# Recognition of a Providencia tetratricopeptide repeat protein by an antibody Fv

The starting design is an antibody Fv set against a largely helical tetratricopeptide repeat protein from Providencia.

Target sequence: MAQFYLAEMYFEGKGVSKNYSRAIEWYIKSANQGYADAQLELGYLYYYGDVIKQDKDKASELFKKACLNGIEDYDELCAEWR

Starting heavy and light chains: VH: QVQLQESGAEVMKPGASVKISCKATGYNITSSPMEWVKQRPGHGLEWIGEIIPKNGETYYNEKFKGKATFTADTSSNTAYMQLSSLTSEDSAVYYCARKGFGVLYWGQGTTLTVSS VL: DIELTQSPATLSVTPGDSVSLSCRASQSIIYRIHWYQQKSHESPRLLIKYASFRASGIPSRFSGSGSGTDFTLSINSVETEDFGMYFCQQSEIFGTTFGGGTKLEIK

Computed backbone of the complex, before any changes:
């Protein structure tokens, strides 16, 4: 949770200088702790490949983890695993 | 199921204060930020600000500092917005919205009419 | 901070037409744009999240595209229930921003 907000601060450059590499490090740490928000955001990063090398298989894996860790059922990504 | 139920429509006189409630069911309000949004015809959607119910932190759009005050009562699972010193410019529909993963999930809206 | 500019302000079309609605951010938000539909007397409804991901229950005639600063909501073959207001939205840790909206109306 705190790691996720630190990642967001680096990603947006709020309170610190914008730094995508550091943001991604903190997203990975938060995602490895099982935080669905971080898993979802990291999934989008791999899906689009704008600031990290695109890997849609990794994105799909992260989206699935986020769904299993309790993102809400309003998300079409999660419908398959309910 | 997750729902946000806002208090009913209000008709108020200039200079008064009003408190709009937003009761959450189906989830705990401490799990995500609560947003407040103003909508007037011809003015689109204006972000008023947000409250983080877990710790009580609030963030206001500069335009609404001094106008709006947010509170939350975690025991009743309800967020509140108070609007002070009402003028006709405050006549609008006011939404609460839960922010989940960057997107908004909206209450039904509260219509506020301020008339002399 | 970040401003969202939607254009055009109004689109007048006939059912069956295909349209594109624009949202431009004042600085890069990469893919972090969301689109809402608001019909008369209703709350906004989520259509598209994170630039191109349709929300649950949204018909496939709605699609989103773009990255960086320029984003598009496309409606293929507009249906009569599609008329209304469309808003783009972005959120940061300490703020949420909406575009000014595009009104989709019958010609």
């Amino acid at each position: 949770m705190a790691q996720f907000y630190l990642a967001e601060m680096y990603f947006e450059g709020k309170g610190v200088s914008k730094n995508y590499s550091r943001a991604i490090e903190w997203y990975i740490k938060s995602a490895n702790q099982g935080y669905a928000d971080a898993q979802l955001e990291l999934g989008y990063l791999y899906y689009y490949g704008d600031v990290i090398k695109q890997d849609k298989d990794k994105a799909s894996e992260l989206f699935k983890k986020a769904c299993l860790n309790g993102i809400e059922d309003y998300d079409e990504l999660c419908a398959e695993w309910r | 199921q997750v729902q946000l139920q806002e208090s009913g429509a209000e008709v108020m006189k200039p200079g008064a204060s009003v408190k709009i409630s937003c009761k959450a069911t189906g989830y705990n309000i401490t799990s995500s930020p609560m947003e407040w949004v103003k909508q007037r015809p011809g003015h689109g959607l204006e972000w008023i600000g947000e409250i983080i119910p877990k710790n009580g932190e609030t963030y206001y759009n500069e335009k609404f500092k001094g106008k709006a005050t947010f509170t939350a009562d975690t025991s009743s699972n309800t967020a509140y917005m108070q609007l002070s010193s009402l003028t006709s410019e405050d006549s609008a529909v006011y939404y609460c919205a839960r922010k989940g993963f960057g997107v908004l999930y909206w209450g039904q809206g509260t219509t506020l009419t301020v008339s002399s | 901070d970040i401003e969202l500019t939607q254009s055009p302000a109004t689109l007048s079309v006939t059912p069956g037409d295909s349209v594109s609605l624009s949202c431009r951010a004042s600085q890069s938000i990469i893919y972090r744009i969301h689109w809402y539909q608001q019909k008369s007397h209703e709350s906004p409804r989520l259509l598209i999240k994170y630039a191109s991901f349709r929300a649950s229950g949204i018909p496939s005639r709605f699609s989103g595209s773009g990255s960086g600063t320029d984003f598009t909501l496309s409606i293929n073959s507009v249906e009569t229930e599609d008329f209304g207001m469309y808003f783009c939205q972005q959120s940061e840790i300490f703020g949420t921003t909406f575009g000014g909206g595009t009104k989709l109306e019958i010609k």

All structures and binding outcomes here come from computation, not experiment. Numbering runs sequentially along each chain. Antibody residues are labelled heavy or light; unlabelled residues belong to the target.

The light chain supplies most of the interface. In CDR-L1, light Arg32 pairs with target Glu8, Glu12 and Glu41, while light Tyr31 joins light Tyr50 and Phe53 of CDR-L2 around target Tyr44 and Tyr48. CDR-L3 lies near target Glu12. In CDR-H3, heavy Arg98 pairs with target Glu72, and heavy Phe101 rests against Ala36, Asp37, Leu40 and Ile71.

Each candidate is built on and compared with the reference, the best design so far.

## Candidate 1

With the starting design as the baseline, changing heavy Phe101 to Asn and light Ile93 to Leu raises predicted affinity. The small, polar heavy Asn101 keeps only Leu40 of the ring's partners. In CDR-L3, light Leu93 preserves the contacts with Glu8, Met9 and Glu12 and also reaches Tyr5, perhaps because it branches farther from the backbone. Either substitution could be responsible, and both enter the reference.

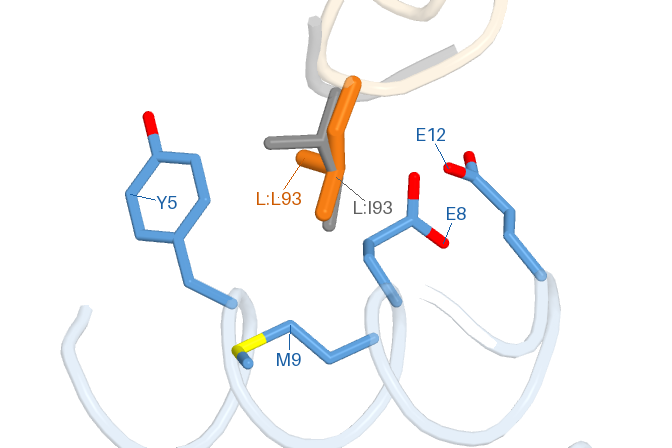
Light Ile93 to Leu beside target Tyr5, Glu8, Met9 and Glu12, with the old side chain gray, the new one orange and target residues blue. Here and below, any dashes link polar atoms that lie close in one sampled model; the text counts only contacts that most of the models share.

## Candidate 2

Taken together, light Ile30 to Val and light Arg54 to Leu appear to favor binding in the model. In CDR-L1, light Val30 covers Phe11, Tyr20 and Asp50 just as isoleucine does. Light position 54, in CDR-L2, goes from no stable contact to grazing Glu76, and heavy Asn101 gains a hydrogen bond to Asp37. These small changes do not clearly explain the gain. Both substitutions carry forward.

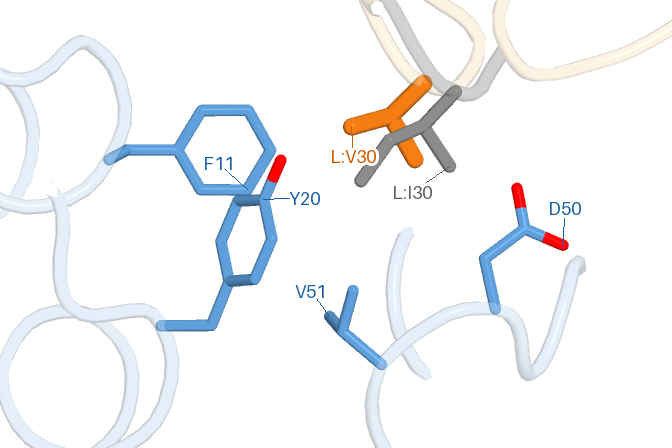
Light Ile30 to Val with target Phe11, Tyr20, Asp50 and Val51.

## Candidate 3

In the variant with light Ser52 to Asp and light Phe53 to Tyr, predicted recognition is far poorer. Light Asp52 hydrogen-bonds to Tyr47 and Tyr48 but loses serine's backbone bond to Tyr48. Light Tyr53 leaves the aromatic cluster of Tyr44, Tyr47, Tyr48 and Phe63 for Tyr74 and Leu77. That departure is a plausible cost, as is adding negative charge against an acidic target. The reference stands.

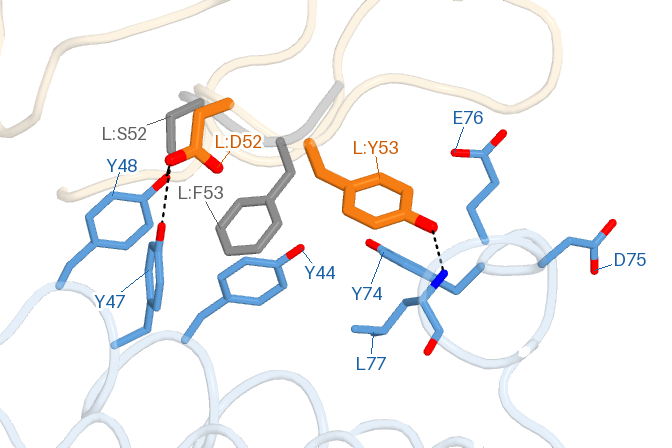
Light Phe53 to Tyr and Ser52 to Asp with target Tyr44, Tyr47, Tyr48, Tyr74 and Leu77.

## Candidate 4

For heavy Asn101 to Arg with light Leu93 to Lys, the computed result is a large loss relative to the reference. Heavy Arg101 forms a salt bridge with Asp37 and reaches Phe4, but gives up Tyr74. Light Lys93 abandons Tyr5, Glu8 and Met9 and only skims Glu12, while light Val30 loses Phe11 and Tyr20. New charge pairing apparently cannot repay the lost nonpolar contact, and neither substitution is kept.

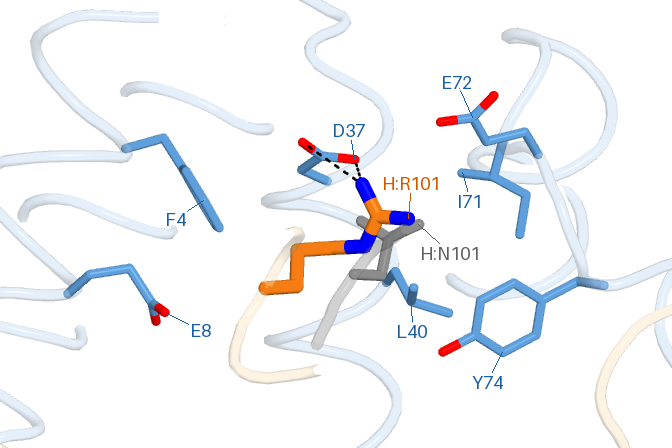
Heavy Asn101 to Arg with target Phe4, Asp37, Leu40 and Tyr74.

## Candidate 5

Against the reference, light Tyr31 to Phe with light Leu54 to Ile keeps predicted affinity near baseline. Light Phe31 still sits against Tyr44, Leu45 and Tyr48, suggesting that the ring matters more than the hydroxyl. Light Ile54 drops a marginal contact with Glu76. The reference is unchanged.

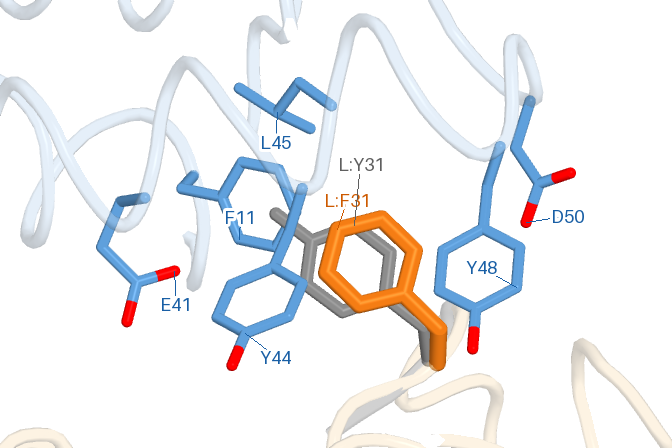
Light Tyr31 to Phe with target Glu41, Tyr44, Leu45 and Tyr48.

## Candidate 6

As a pair, heavy Arg98 to Lys and light Val30 to Leu appear roughly binding-neutral in the prediction. Heavy Lys98 keeps the salt bridge to Glu72 but loses the one to Asp73. Light Leu30 holds Phe11 and Tyr20 while releasing Asp50. Retaining the charge of one position and the aliphatic character of the other seems sufficient, but the reference stays.

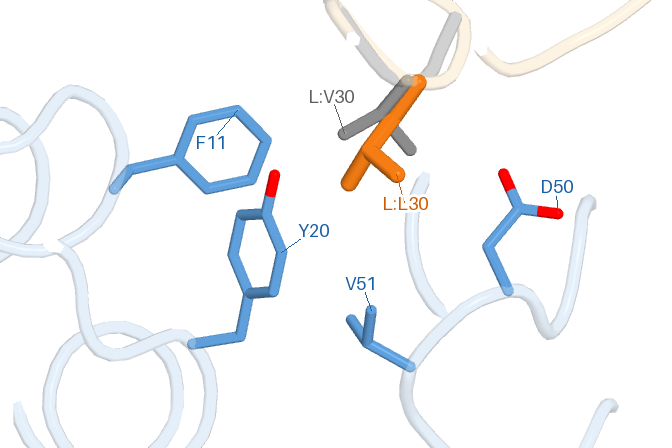
Light Val30 to Leu with target Phe11, Tyr20, Asp50 and Val51.

## Candidate 7

With light Phe53 to Trp and light Leu54 to Val, modelled recognition is poorer. Light Trp53 keeps the whole aromatic cluster and adds Leu77 and a hydrogen bond to Tyr48; light position 54 remains peripheral. However, heavy Arg98, heavy Tyr105 and light Lys49 all lose Asp73. The larger ring may disturb the neighboring fit, and the pair is set aside.

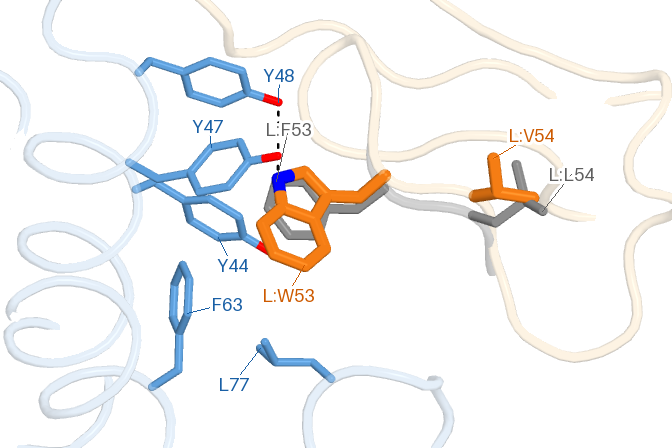
Light Phe53 to Trp and Leu54 to Val with target Tyr44, Tyr47, Tyr48, Phe63 and Leu77.

## Candidate 8

When heavy Arg98 to Lys joins light Lys49 to Arg, the predicted result is approximate parity with the reference. Here heavy Lys98 pairs with both Glu72 and Asp73. In the framework, light Arg49 preserves the contacts with Tyr74 and the Asp73 backbone but loses the salt bridge to Glu76. Either basic residue seems acceptable at these positions. The reference is retained.

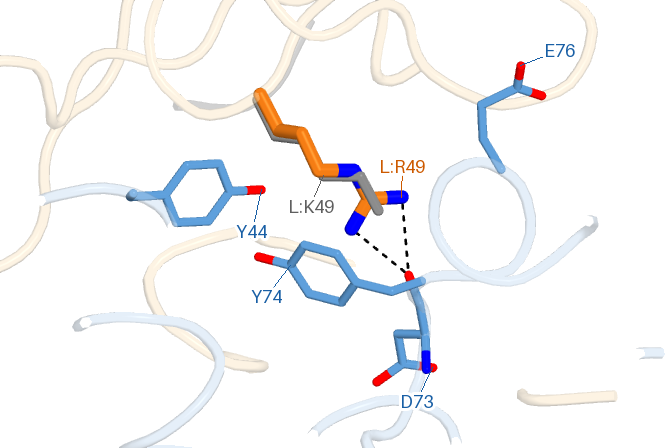
Light Lys49 to Arg with target Tyr44, Asp73, Tyr74 and Glu76.

## Candidate 9

Relative to the reference, light Phe53 to Lys with light Ser56 to Thr lowers predicted affinity. Light Lys53 touches only Tyr47 of the aromatic cluster, probably because a flexible, charged chain covers it less well than a flat ring. In CDR-L2, light Thr56 turns a glancing contact with Glu76 into packing and a hydrogen bond to its backbone, apparently without compensating. Neither is adopted.

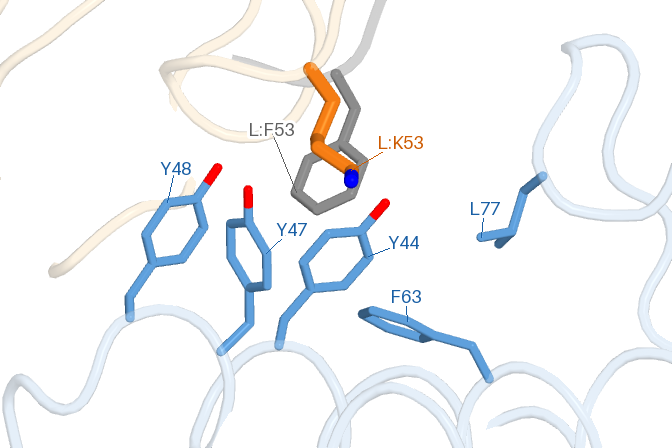
Light Phe53 to Lys with target Tyr44, Tyr47, Tyr48, Phe63 and Leu77.

## Candidate 10

In combination, light Arg32 to Ile and light Ser56 to Tyr appear to disfavor binding strongly in the model. Light Ile32 still touches Phe11 but cannot replace the salt bridges to Glu8, Glu12 and Glu41 or the hydrogen bond to Tyr27. Light Tyr56 settles against Glu76, while contacts with Asp73 disappear. Leaving the clustered glutamates without their positive partner is the likeliest cause. The reference stands.

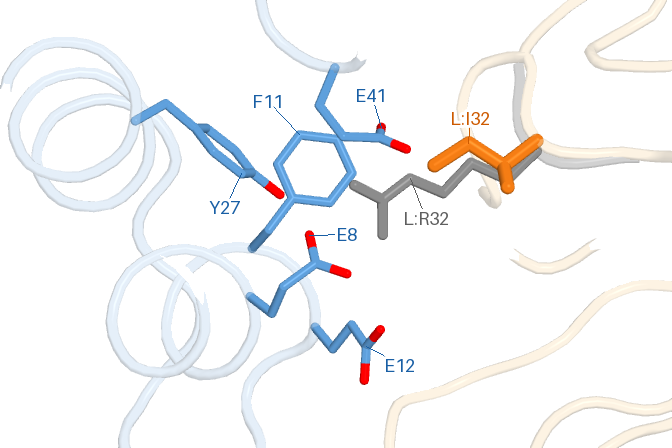
Light Arg32 to Ile with target Glu8, Phe11, Glu12, Tyr27 and Glu41.

## Candidate 11

In the variant with heavy Gly100 to Leu and light Gly95 to Ser, predicted recognition is better. Neither glycine has a stable target contact. In CDR-H3, heavy Leu100 now lies against Glu72 and Asp73; in CDR-L3, light Ser95 brushes Lys14. Light Tyr31 also gains a hydrogen bond to Glu41. Added contact or stiffer loops could explain the gain, and this pair joins the reference.

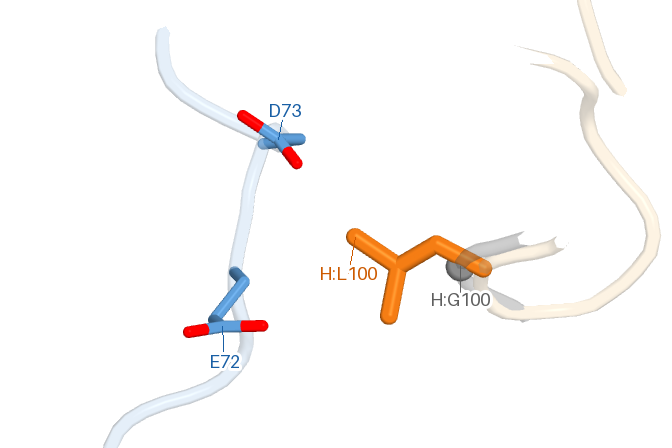
Heavy Gly100 to Leu with target Glu72 and Asp73.

## Candidate 12

For heavy Asn101 to Phe with light Val30 to Gly, the binding prediction is a large loss. Heavy Phe101 recovers its original contacts but lacks the hydrogen bond to Asp37. Light Gly30, having no side chain, leaves Phe11, Tyr20 and Asp50. The Fv shifts, and heavy Leu100 loses Glu72 and Asp73. Either substitution may unseat it, and neither carries forward.

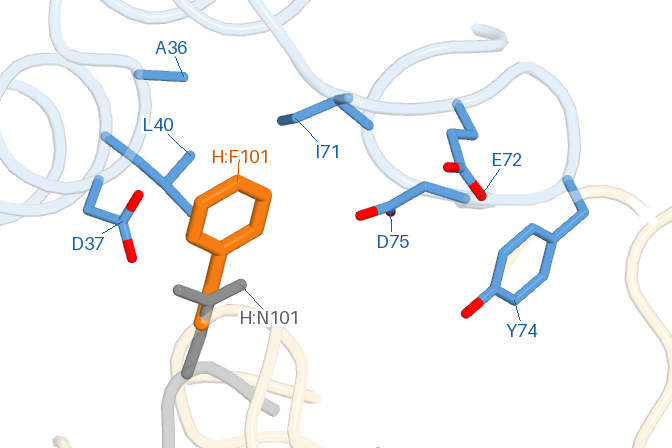
Heavy Asn101 to Phe with target Ala36, Asp37, Leu40, Ile71 and Tyr74.

## Candidate 13

With the reference as the baseline, heavy Asn101 to Gly with light Tyr50 to Trp lowers computed affinity. Heavy Gly101 bonds to Asp37 through its backbone but gives up Leu40 and Tyr74. Light Trp50 stays against Tyr44 yet loses the hydrogen bond that tyrosine makes to Glu41. Heavy Leu100 also leaves Glu72 and Asp73. Both original side chains seem better fitted, and both remain.

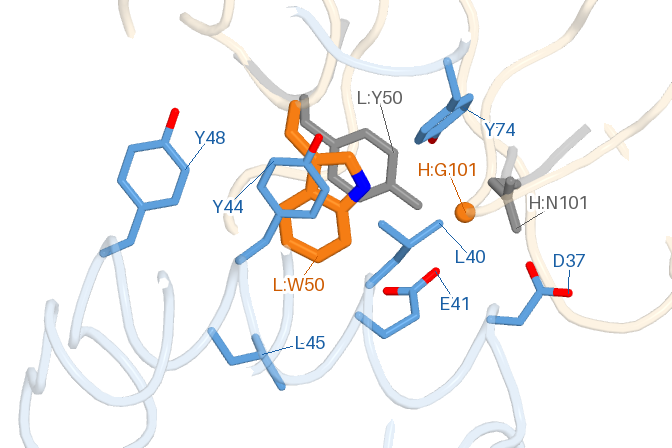
Light Tyr50 to Trp and heavy Asn101 to Gly with target Asp37, Leu40, Glu41, Tyr44 and Tyr74.

## Candidate 14

Taken together, heavy Asn101 to Lys and light Leu54 to Ile appear to disfavor predicted binding. Heavy Lys101 forms a salt bridge with Asp37 and reaches Ile71 but loses Tyr74, and light Tyr50 loses its bond to Glu41. Light Ile54 again makes no stable contact. Its presence in the neutral candidate 5 points toward the lysine, which may be too long here. The reference holds.

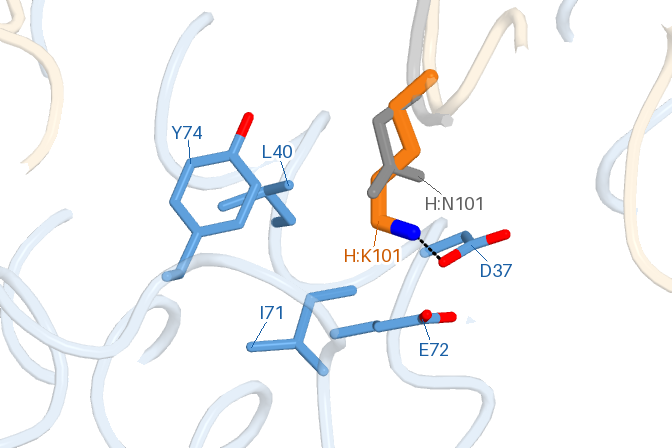
Heavy Asn101 to Lys with target Asp37, Leu40, Ile71 and Tyr74.

## Candidate 15

With light Val30 to Ala and light Ala55 to Leu, modelled recognition is poorer. Light Ala30 reaches Phe11 but not Tyr20 or Asp50, suggesting that a methyl group is too small. In CDR-L2, light Leu55 trades a faint contact with Glu76 for Asp75, while heavy Tyr105 and light Lys49 lose Asp73. Either change may contribute, and neither is kept.

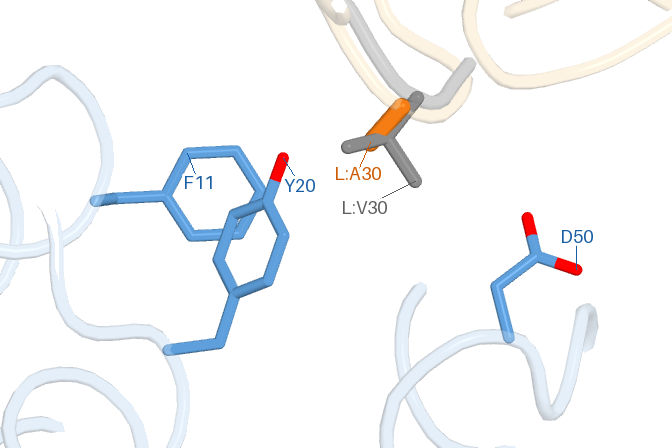
Light Val30 to Ala with target Phe11, Tyr20 and Asp50.

## Candidate 16

For heavy Leu100 to Pro with light Ser52 to Lys, predicted binding is about level with the reference. Heavy Pro100 only grazes Asp73, and heavy Arg98 loses Glu72. Light Lys52 gives up serine's side-chain hydrogen bond but lies along Tyr47 and Tyr48, keeping the backbone bond. The effects may cancel, or leucine's packing may be dispensable. The reference stays.

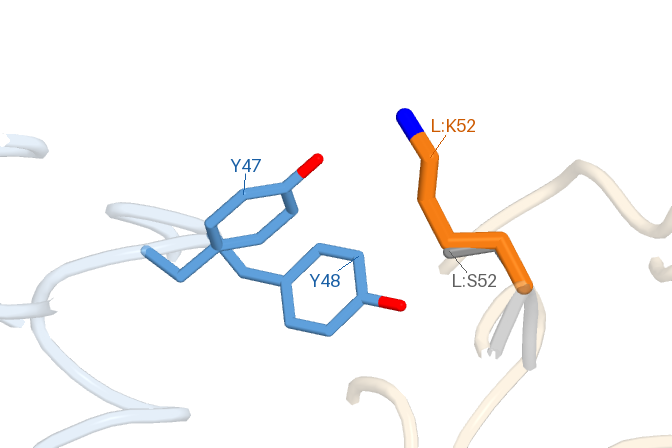
Light Ser52 to Lys with target Tyr47 and Tyr48.

## What the target asks of a binder

Candidate 11 is the best design overall, with a confidently modelled interface and far better predicted binding than the start. It carries heavy Leu100 and Asn101 and light Val30, Leu54, Leu93 and Ser95.

Final heavy and light chains: VH: QVQLQESGAEVMKPGASVKISCKATGYNITSSPMEWVKQRPGHGLEWIGEIIPKNGETYYNEKFKGKATFTADTSSNTAYMQLSSLTSEDSAVYYCARKLNGVLYWGQGTTLTVSS VL: DIELTQSPATLSVTPGDSVSLSCRASQSIVYRIHWYQQKSHESPRLLIKYASFLASGIPSRFSGSGSGTDFTLSINSVETEDFGMYFCQQSELFSTTFGGGTKLEIK

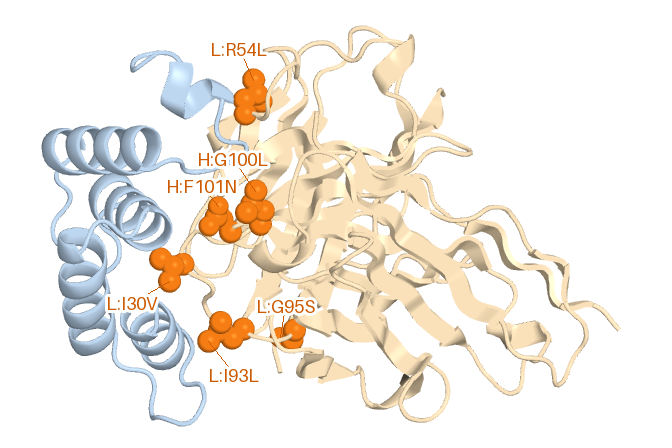
The final complex, with the target pale blue, the Fv pale orange and side chains that differ from the start as orange spheres.

Because substitutions come in pairs, preferences at single positions are inferences. The predictions favor arginine at light 32, among target Glu8, Glu12 and Glu41, and either arginine or lysine at heavy 98 and light 49, beside the acidic loop around Asp73.

Against the target's tyrosine-rich face, they favor phenylalanine at light 53, tyrosine at light 50 and either ring at light 31. Light 30 suits a medium aliphatic side chain over Phe11 and Tyr20, and light 93 suits leucine near Tyr5 and Met9. At heavy 101, compact, neutral asparagine fares best beside Asp37, while heavy 100 accommodates leucine or proline.

The predictions argue against removing the charge at light 32, shrinking light 30, replacing light Phe53 with tyrosine, tryptophan or lysine, and placing long basic residues at heavy 101. Even on this acidic target, a new salt bridge is not expected to help if the surrounding fit suffers.